The target was a Dabb family protein from Segeticoccus rhizosphaerae, or possibly one domain of it. Its binding site was a largely helical surface bordered by a strand, with charged side chains lying among hydrophobic ones.

Target sequence: MTIRHIVLFRLREGVSHDDPRVAEAVAGSAGLRTTVPGGEDWRIGADTSGREVSADFGGVGDFETPAVLRAFLTHPDHVAAADRWTRIAVWTVCDLEIPSR

The starting binder was a 126-residue nanobody: QVQLVESGGGPVEAGGSLRLSCAASGRSLDDYTFAWFRQAPGKEREFLSVLFWSSGTTSIADSVKGRFTMSRDPAKITVYLQMNGLKPEDTAVYYCAAWNDYGYDGVKRPDLYKDWGQGTQVTVSS

Folding the sequences together gives this model.
Amino acid sequence: MTIRHIVLFRLREGVSHDDPRVAEAVAGSAGLRTTVPGGEDWRIGADTSGREVSADFGGVGDFETPAVLRAFLTHPDHVAAADRWTRIAVWTVCDLEIPSR
Amino acid sequence: QVQLVESGGGPVEAGGSLRLSCAASGRSLDDYTFAWFRQAPGKEREFLSVLFWSSGTTSIADSVKGRFTMSRDPAKITVYLQMNGLKPEDTAVYYCAAWNDYGYDGVKRPDLYKDWGQGTQVTVSS
């Protein structure tokens, strides 16, 4: 059962997009696709639309099984990345079941 | 749901060490997050540490980093809190908590943990 993991980040009040901690958090999350097995198609990027309902950043990745997603989320590199984000942002998650190949 | 039983608390002199244990019951803990909290008299519960059961990965609160370490023994289905360099301000009731989820965003929030031990008292004398 393939899981599409979606995360939307909103920066906390008073945190500027230019804050060095934002660049650090984005880079740490972007690196997970190379350091965490099973997360190779994980991607993160800044919002480009600027709509009233837009988050500030979004991430998405497809994980072969729920167990692979769990291993990704609990991997030490992911835990370090989440710790950086929690200092500067809040986020919400949506995990979709999608067809396996 | 898991049942949690803490042990290992007690009196200790400043500078001393204690290891708290939290025995868990359950057959499938792979989705579980375990945490230690403490509560001093008249204060709110303070997050200390978290362990994700599936990976064994831990994170420690800044306030006790370098002094406290969390670990597990999968064979005994037990999590531990090793406390070194204890100070009088560490005096509190220490709680083990568990949550059937593994998202980091909620790990510091006591209200998300559904299973709690009854607590073990740690008293650090000067």

Numbering runs sequentially along each chain, not by an antibody scheme. All structures and outcomes here were computed, and none was measured at the bench.

At the start, binder D31 in CDR1 formed a salt bridge with target R70. From CDR2, F52, S55 and T57 gathered around target T74, P76 and V79. From CDR3, Y102 lay against target R70, L73 and T74, Y104 against V79, A82 and D83, and D105 against W91. Framework residue D62 paired with target R87. This design was the first running best, and each mutant was built on, and compared with, the running best of the moment.

The first mutant, Y104Q in CDR3, had weaker predicted binding. The tyrosine had covered target V79, A82 and D83 while hydrogen bonding to D83. Glutamine can also hydrogen bond, but it has no ring to lay over a hydrophobic patch, which may be why the mutant could not be placed reliably on the target.

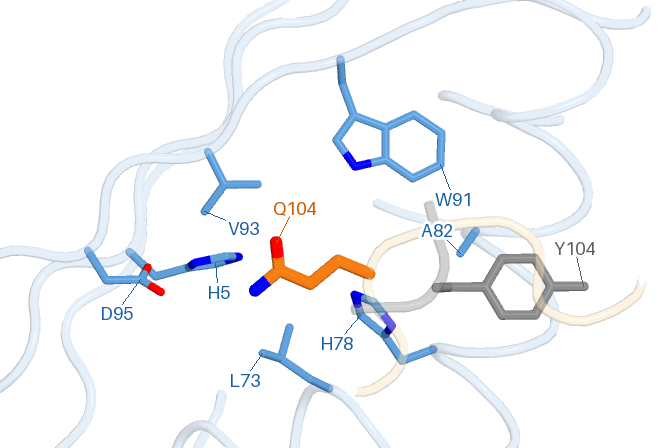
Y104Q near target L73, H78, A82 and W91, with the old side chain gray, the new one orange and target residues blue, as in all the close-ups. Only one of the repeated predictions is pictured each time, with dashes for its possible hydrogen bonds; the text goes by what most predictions agree on, which may be fewer bonds.

T57N, in CDR2, was predicted to impair binding. Threonine had hydrogen bonded to the backbone of target T74 and touched P76 and V79. With asparagine the pose became uncertain, perhaps because its longer amide could not occupy the position of the hydroxyl.

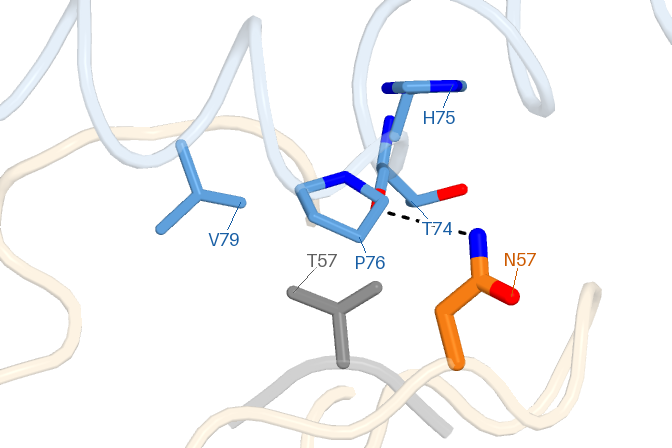
T57N beside target T74, H75, P76 and V79.

Together, the CDR1 substitutions D30Q and D31Y lowered predicted affinity. D30 had only grazed target R70, whereas D31 had formed a salt bridge with it. No dependable complex emerged. Removing both negative charges near an arginine was a plausible cause, though their separate effects were unknown.

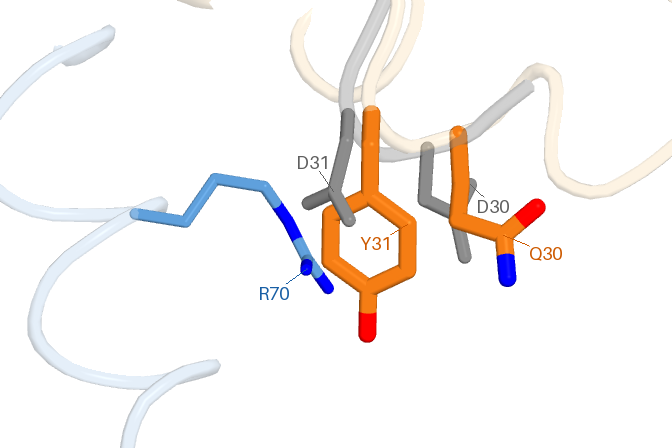
D30Q and D31Y near target R70, overlaid on the earlier design's pose.

Combining T57S in CDR2 with D105M in CDR3 left predicted binding about the same. Serine kept the hydrogen bond to the target T74 backbone, but leaned on T74 instead of P76 and V79. Methionine touched target T86 as well as W91.

The pose also shifted. Binder K108 gained a salt bridge to target D83, and Y104 reached V93 while leaving V79. Binder D62 lost its bridge to R87, and Y102 lost touch with L73. Gains and losses apparently balanced, and neither substitution was kept.

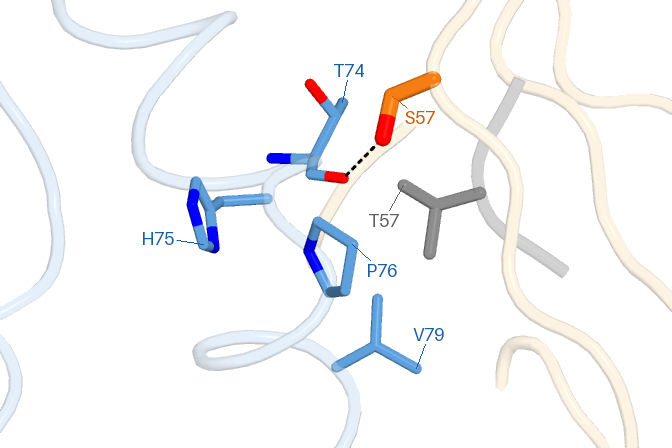
T57S with target T74, H75, P76 and V79.

S54N in CDR2, paired with K108D in CDR3, was expected to hurt binding. Both original residues had been peripheral, S54 brushing target R70 and T74, and K108 brushing D83. The mutant had no well-defined pose. An aspartate near target D83 could have been repelled, but the asparagine might also have contributed.

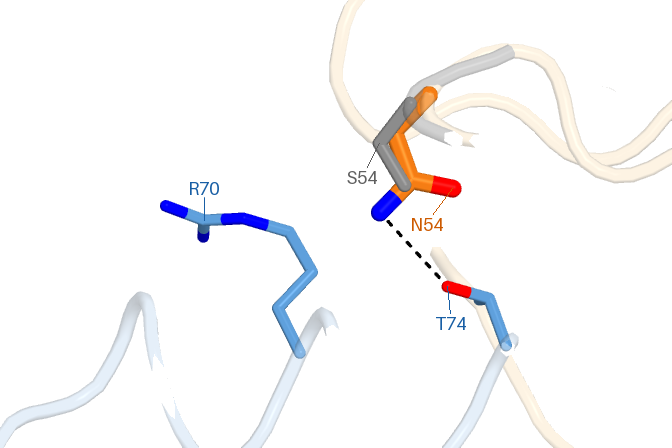
S54N near target R70 and T74.

Predicted binding was weaker with S55A in CDR2 and Y102R in CDR3. Alanine lacked the hydroxyl that S55 had offered to target T74, a residue it hydrogen bonded through both side chain and backbone. Arginine replaced a ring resting on target R70, L73 and T74, bringing positive charge toward R70. Either could have accounted for the unresolved pose.

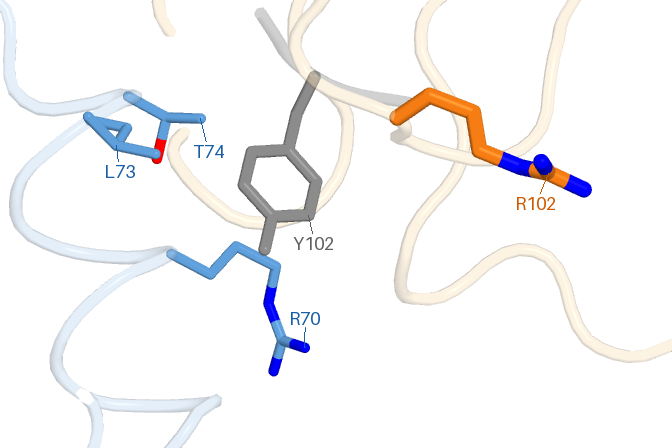
Y102R, superimposed on the earlier pose, with target R70, L73 and T74.

The CDR3 double mutant Y102E and Y104R was predicted to diminish binding. On paper, glutamate could complement target R70 and arginine could complement D83. However, the two tyrosines had also covered target L73 and V79, and without them no convincing complex formed. Matching charges seemed a poor replacement for the rings.

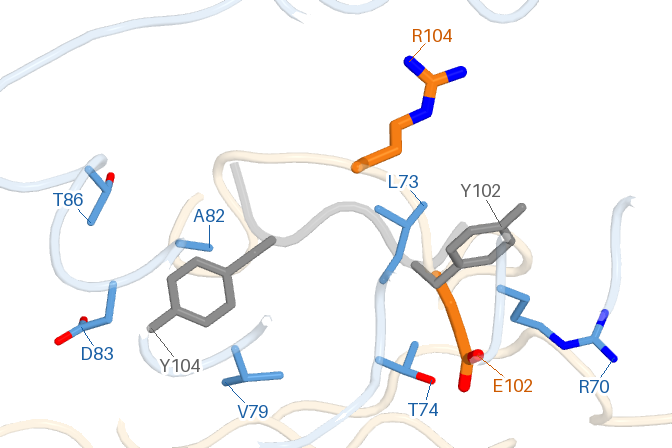
Y102E and Y104R, laid onto the earlier pose, with target residues including R70, L73, V79 and D83.

L112K, in CDR3, gave higher predicted affinity. Neither leucine nor lysine was in lasting contact with the target. The difference appeared at binder K108, which gained a salt bridge with target D83 while also approaching the like charge of R87. The effect was presumably indirect, perhaps through the shape of the loop, and this mutant became the running best.

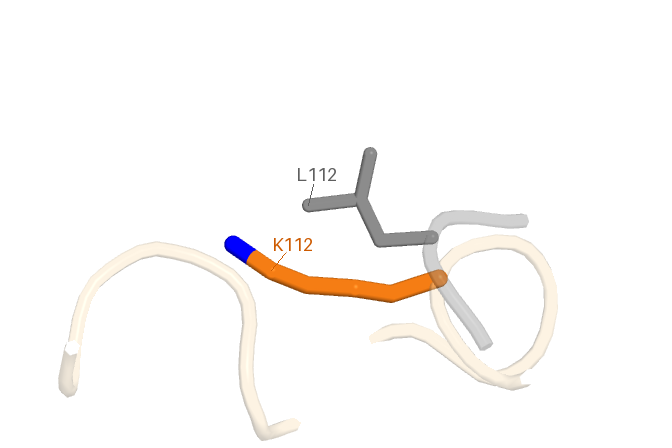
L112K, with no target residue near enough to draw.

With Y104H in CDR3, predicted binding was much weaker. Histidine retained a ring, but a smaller and more polar one, and the pose could no longer be trusted. Like glutamine, it probably could not both cover target V79 and A82 and reach D83 as tyrosine had.

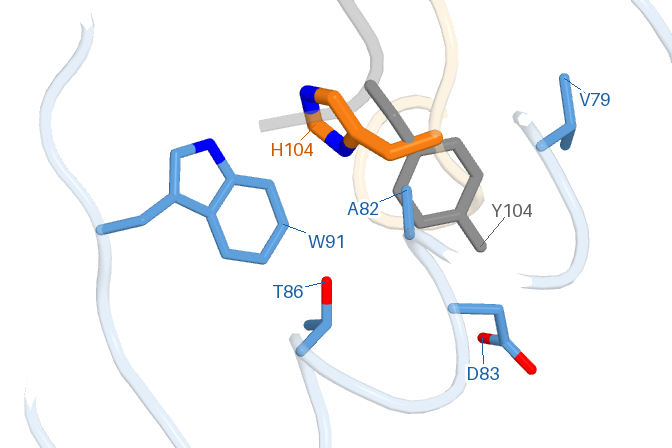
Y104H among target V79, A82, D83, T86 and W91.

R109Q, also in CDR3, was predicted to improve binding. Neither side chain engaged the target consistently, and the only new contact was between binder D30 and target R70. The substitution removed a positive charge from the loop, but the contacts did little to explain the gain. R109Q joined L112K in the running best.

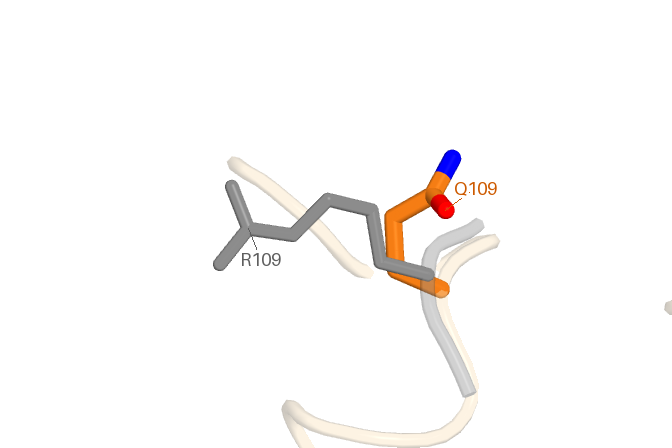
R109Q, with no target residue within drawing range.

Predicted affinity was far lower for Y102W in CDR3. Tyrosine had fitted against target R70, L73 and T74, whereas the tryptophan mutant found no reliable placement. Being aromatic was evidently not enough, and the bulkier double ring may have been the wrong shape for this surface.

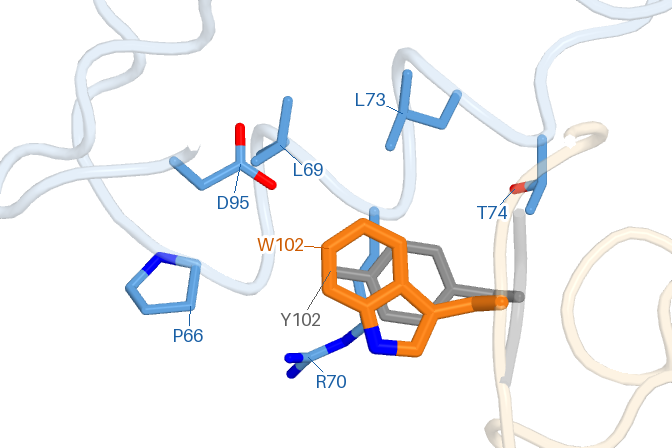
Y102W with nearby target residues, including R70, L73 and T74.

The CDR3 substitution Y104T was expected to hurt binding badly. In the running best, Y104 touched target T86 as well as V79, A82 and D83, and still hydrogen bonded to D83. The mutant's pose was uncertain. Threonine kept a hydroxyl, but probably held it too close to the backbone and covered too little surface.

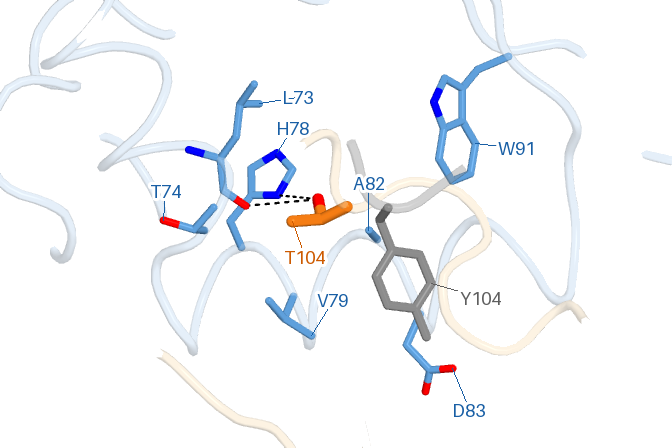
Y104T with target residues including V79, A82, D83 and W91.

T57V, in CDR2, was predicted to impair binding severely. Valine is nearly the same shape as threonine, with a methyl in place of the hydroxyl, so this was an unusually clean comparison. It preserved the contacts with target P76 and V79 but lost the hydrogen bond to the T74 backbone, and binder D30 also slipped off R70. The hydroxyl therefore seemed the important feature, consistent with serine being tolerated in the earlier double mutant.

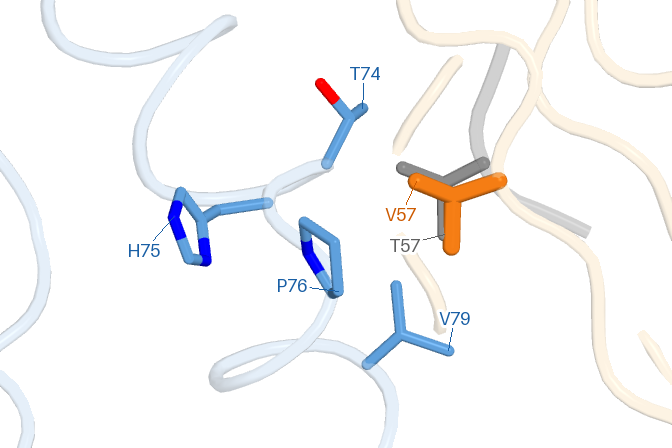
T57V next to target T74, H75, P76 and V79.

F52Y in CDR2 and Y102F in CDR3 together made predicted binding far weaker. One ring gained a hydroxyl and the other lost one. F52 had rested on target T74 and V79, and Y102 on R70, L73 and T74, but the mutant could not be positioned with any certainty. The added hydroxyl might have crowded a hydrophobic contact, or the missing one might have mattered, and the pair could not distinguish these possibilities.

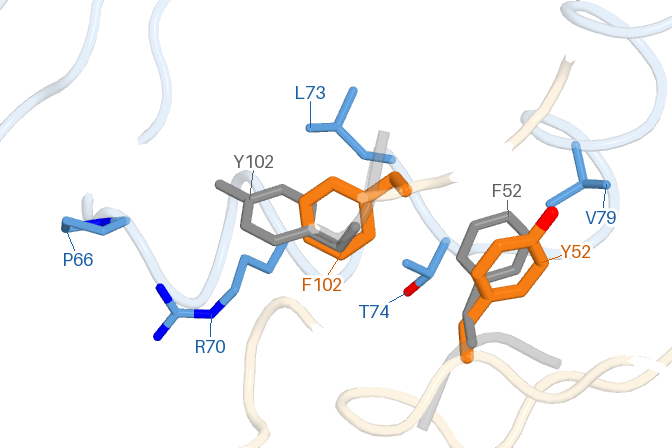
F52Y and Y102F with target P66, R70, L73, T74 and V79.

On its own, Y102E in CDR3 was predicted to diminish binding sharply. The pose was unresolved even with Y104 intact. Any attraction between glutamate and target R70 apparently could not replace the fit of tyrosine across R70, L73 and T74.

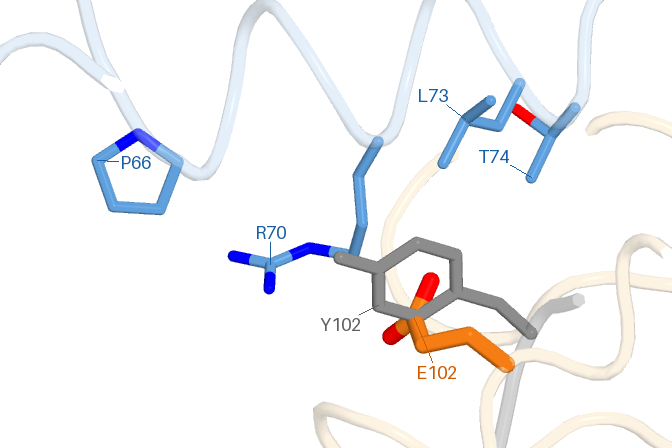
Y102E near target P66, R70, L73 and T74.

D31L, in CDR1, resulted in much lower predicted affinity. Leucine is similar in size to aspartate but cannot form a salt bridge with target R70, and no credible pose remained. Since D30 was still present, the result suggested that the charge was needed specifically at position 31.

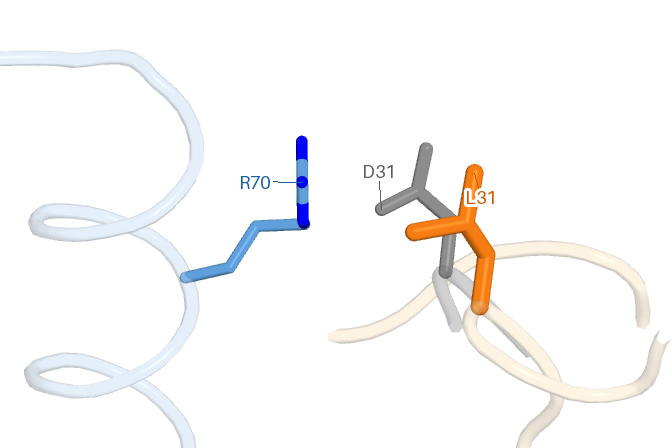
D31L beside target R70.

Predicted binding was much weaker after D105G in CDR3. Aspartate had lain against target W91, and with glycine the binder had no dependable placement. Glycine removes the side chain and frees the backbone, so lost contact or a looser loop could have been responsible.

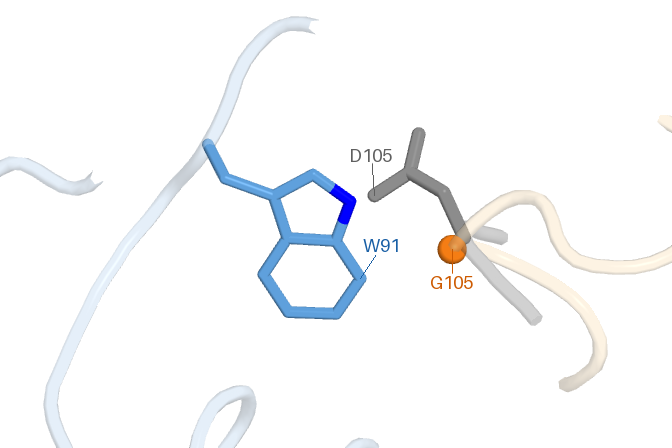
D105G, overlaid on the earlier pose, with target W91.

S55G in CDR2, combined with D105Q in CDR3, was predicted to boost binding. Glycine gave up the serine's hydrogen bonds and contact with target T74, while neighboring binder S54 gained a hydrogen bond to R70. Glutamine stayed against target W91 and added a hydrogen bond to its backbone, plausibly helped by its greater length and its amide donor.

Neither substitution could be credited alone, although the result showed that the S55 hydrogen bonds were dispensable in this combination. Both were carried into the running best.

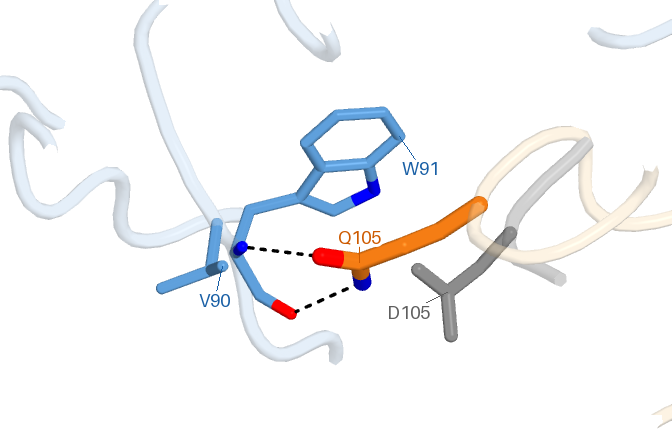
D105Q with target V90 and W91.

F52I, in CDR2, was expected to hurt binding greatly. Isoleucine still touched target T74 but no longer reached V79, and binder S54 lost its hydrogen bond to R70. Hydrophobicity alone seemed insufficient, as the phenyl ring had spanned both target residues and may have helped position the loop.

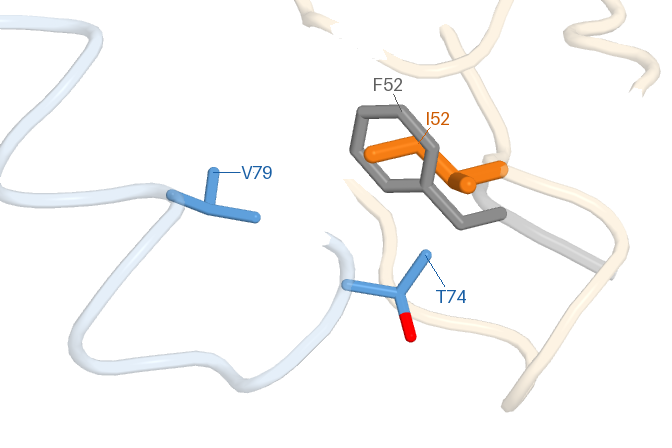
F52I with target T74 and V79.

The best design overall carried S55G, D105Q, R109Q and L112K. Its predicted binding was far stronger than that of the starting nanobody, and its interface was modelled with confidence.

Final sequence: QVQLVESGGGPVEAGGSLRLSCAASGRSLDDYTFAWFRQAPGKEREFLSVLFWSGGTTSIADSVKGRFTMSRDPAKITVYLQMNGLKPEDTAVYYCAAWNDYGYQGVKQPDKYKDWGQGTQVTVSS

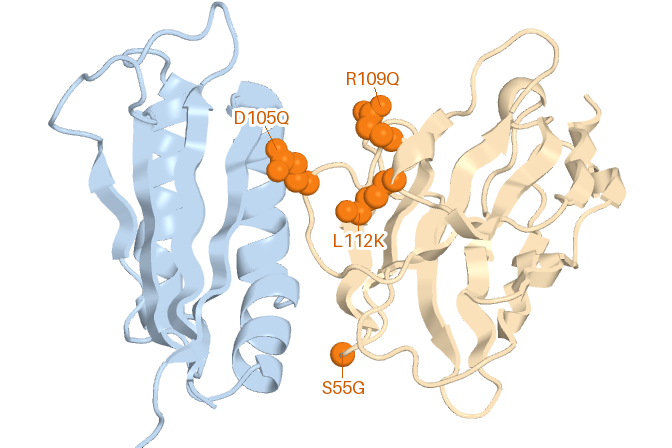
The final complex, with the target pale blue, the binder pale orange and side chains that differ from the start shown as orange spheres.

Taken together, the predictions favored a binder that covered the target's helical surface with closely fitting rings. These were F52 over target T74 and V79, Y102 over R70, L73 and T74, and Y104 over V79 and A82 with a hydrogen bond to D83. Around them, the predictions favored an acidic residue at binder position 31 for target R70, and a small hydroxyl-bearing residue at 57 for the T74 backbone.

At the edges, the favored design had glutamine at 105 reaching the backbone of target W91, together with glycine at 55. Binder S54 hydrogen bonded to target R70, K108 paired with D83, and D62 paired with R87, though none of these three was tested alone. Glutamine at 109 and lysine at 112 were also favored, despite making no lasting contact themselves.

The predictions argued against replacing the rings with smaller or charged side chains, even where the charge looked complementary, and against enlarging Y102 to tryptophan. They also disfavored removing the charge at 31, the hydroxyl at 57 or the side chain at 105. The room for predicted improvement lay around this core, with its aromatic and polar anchors left in place.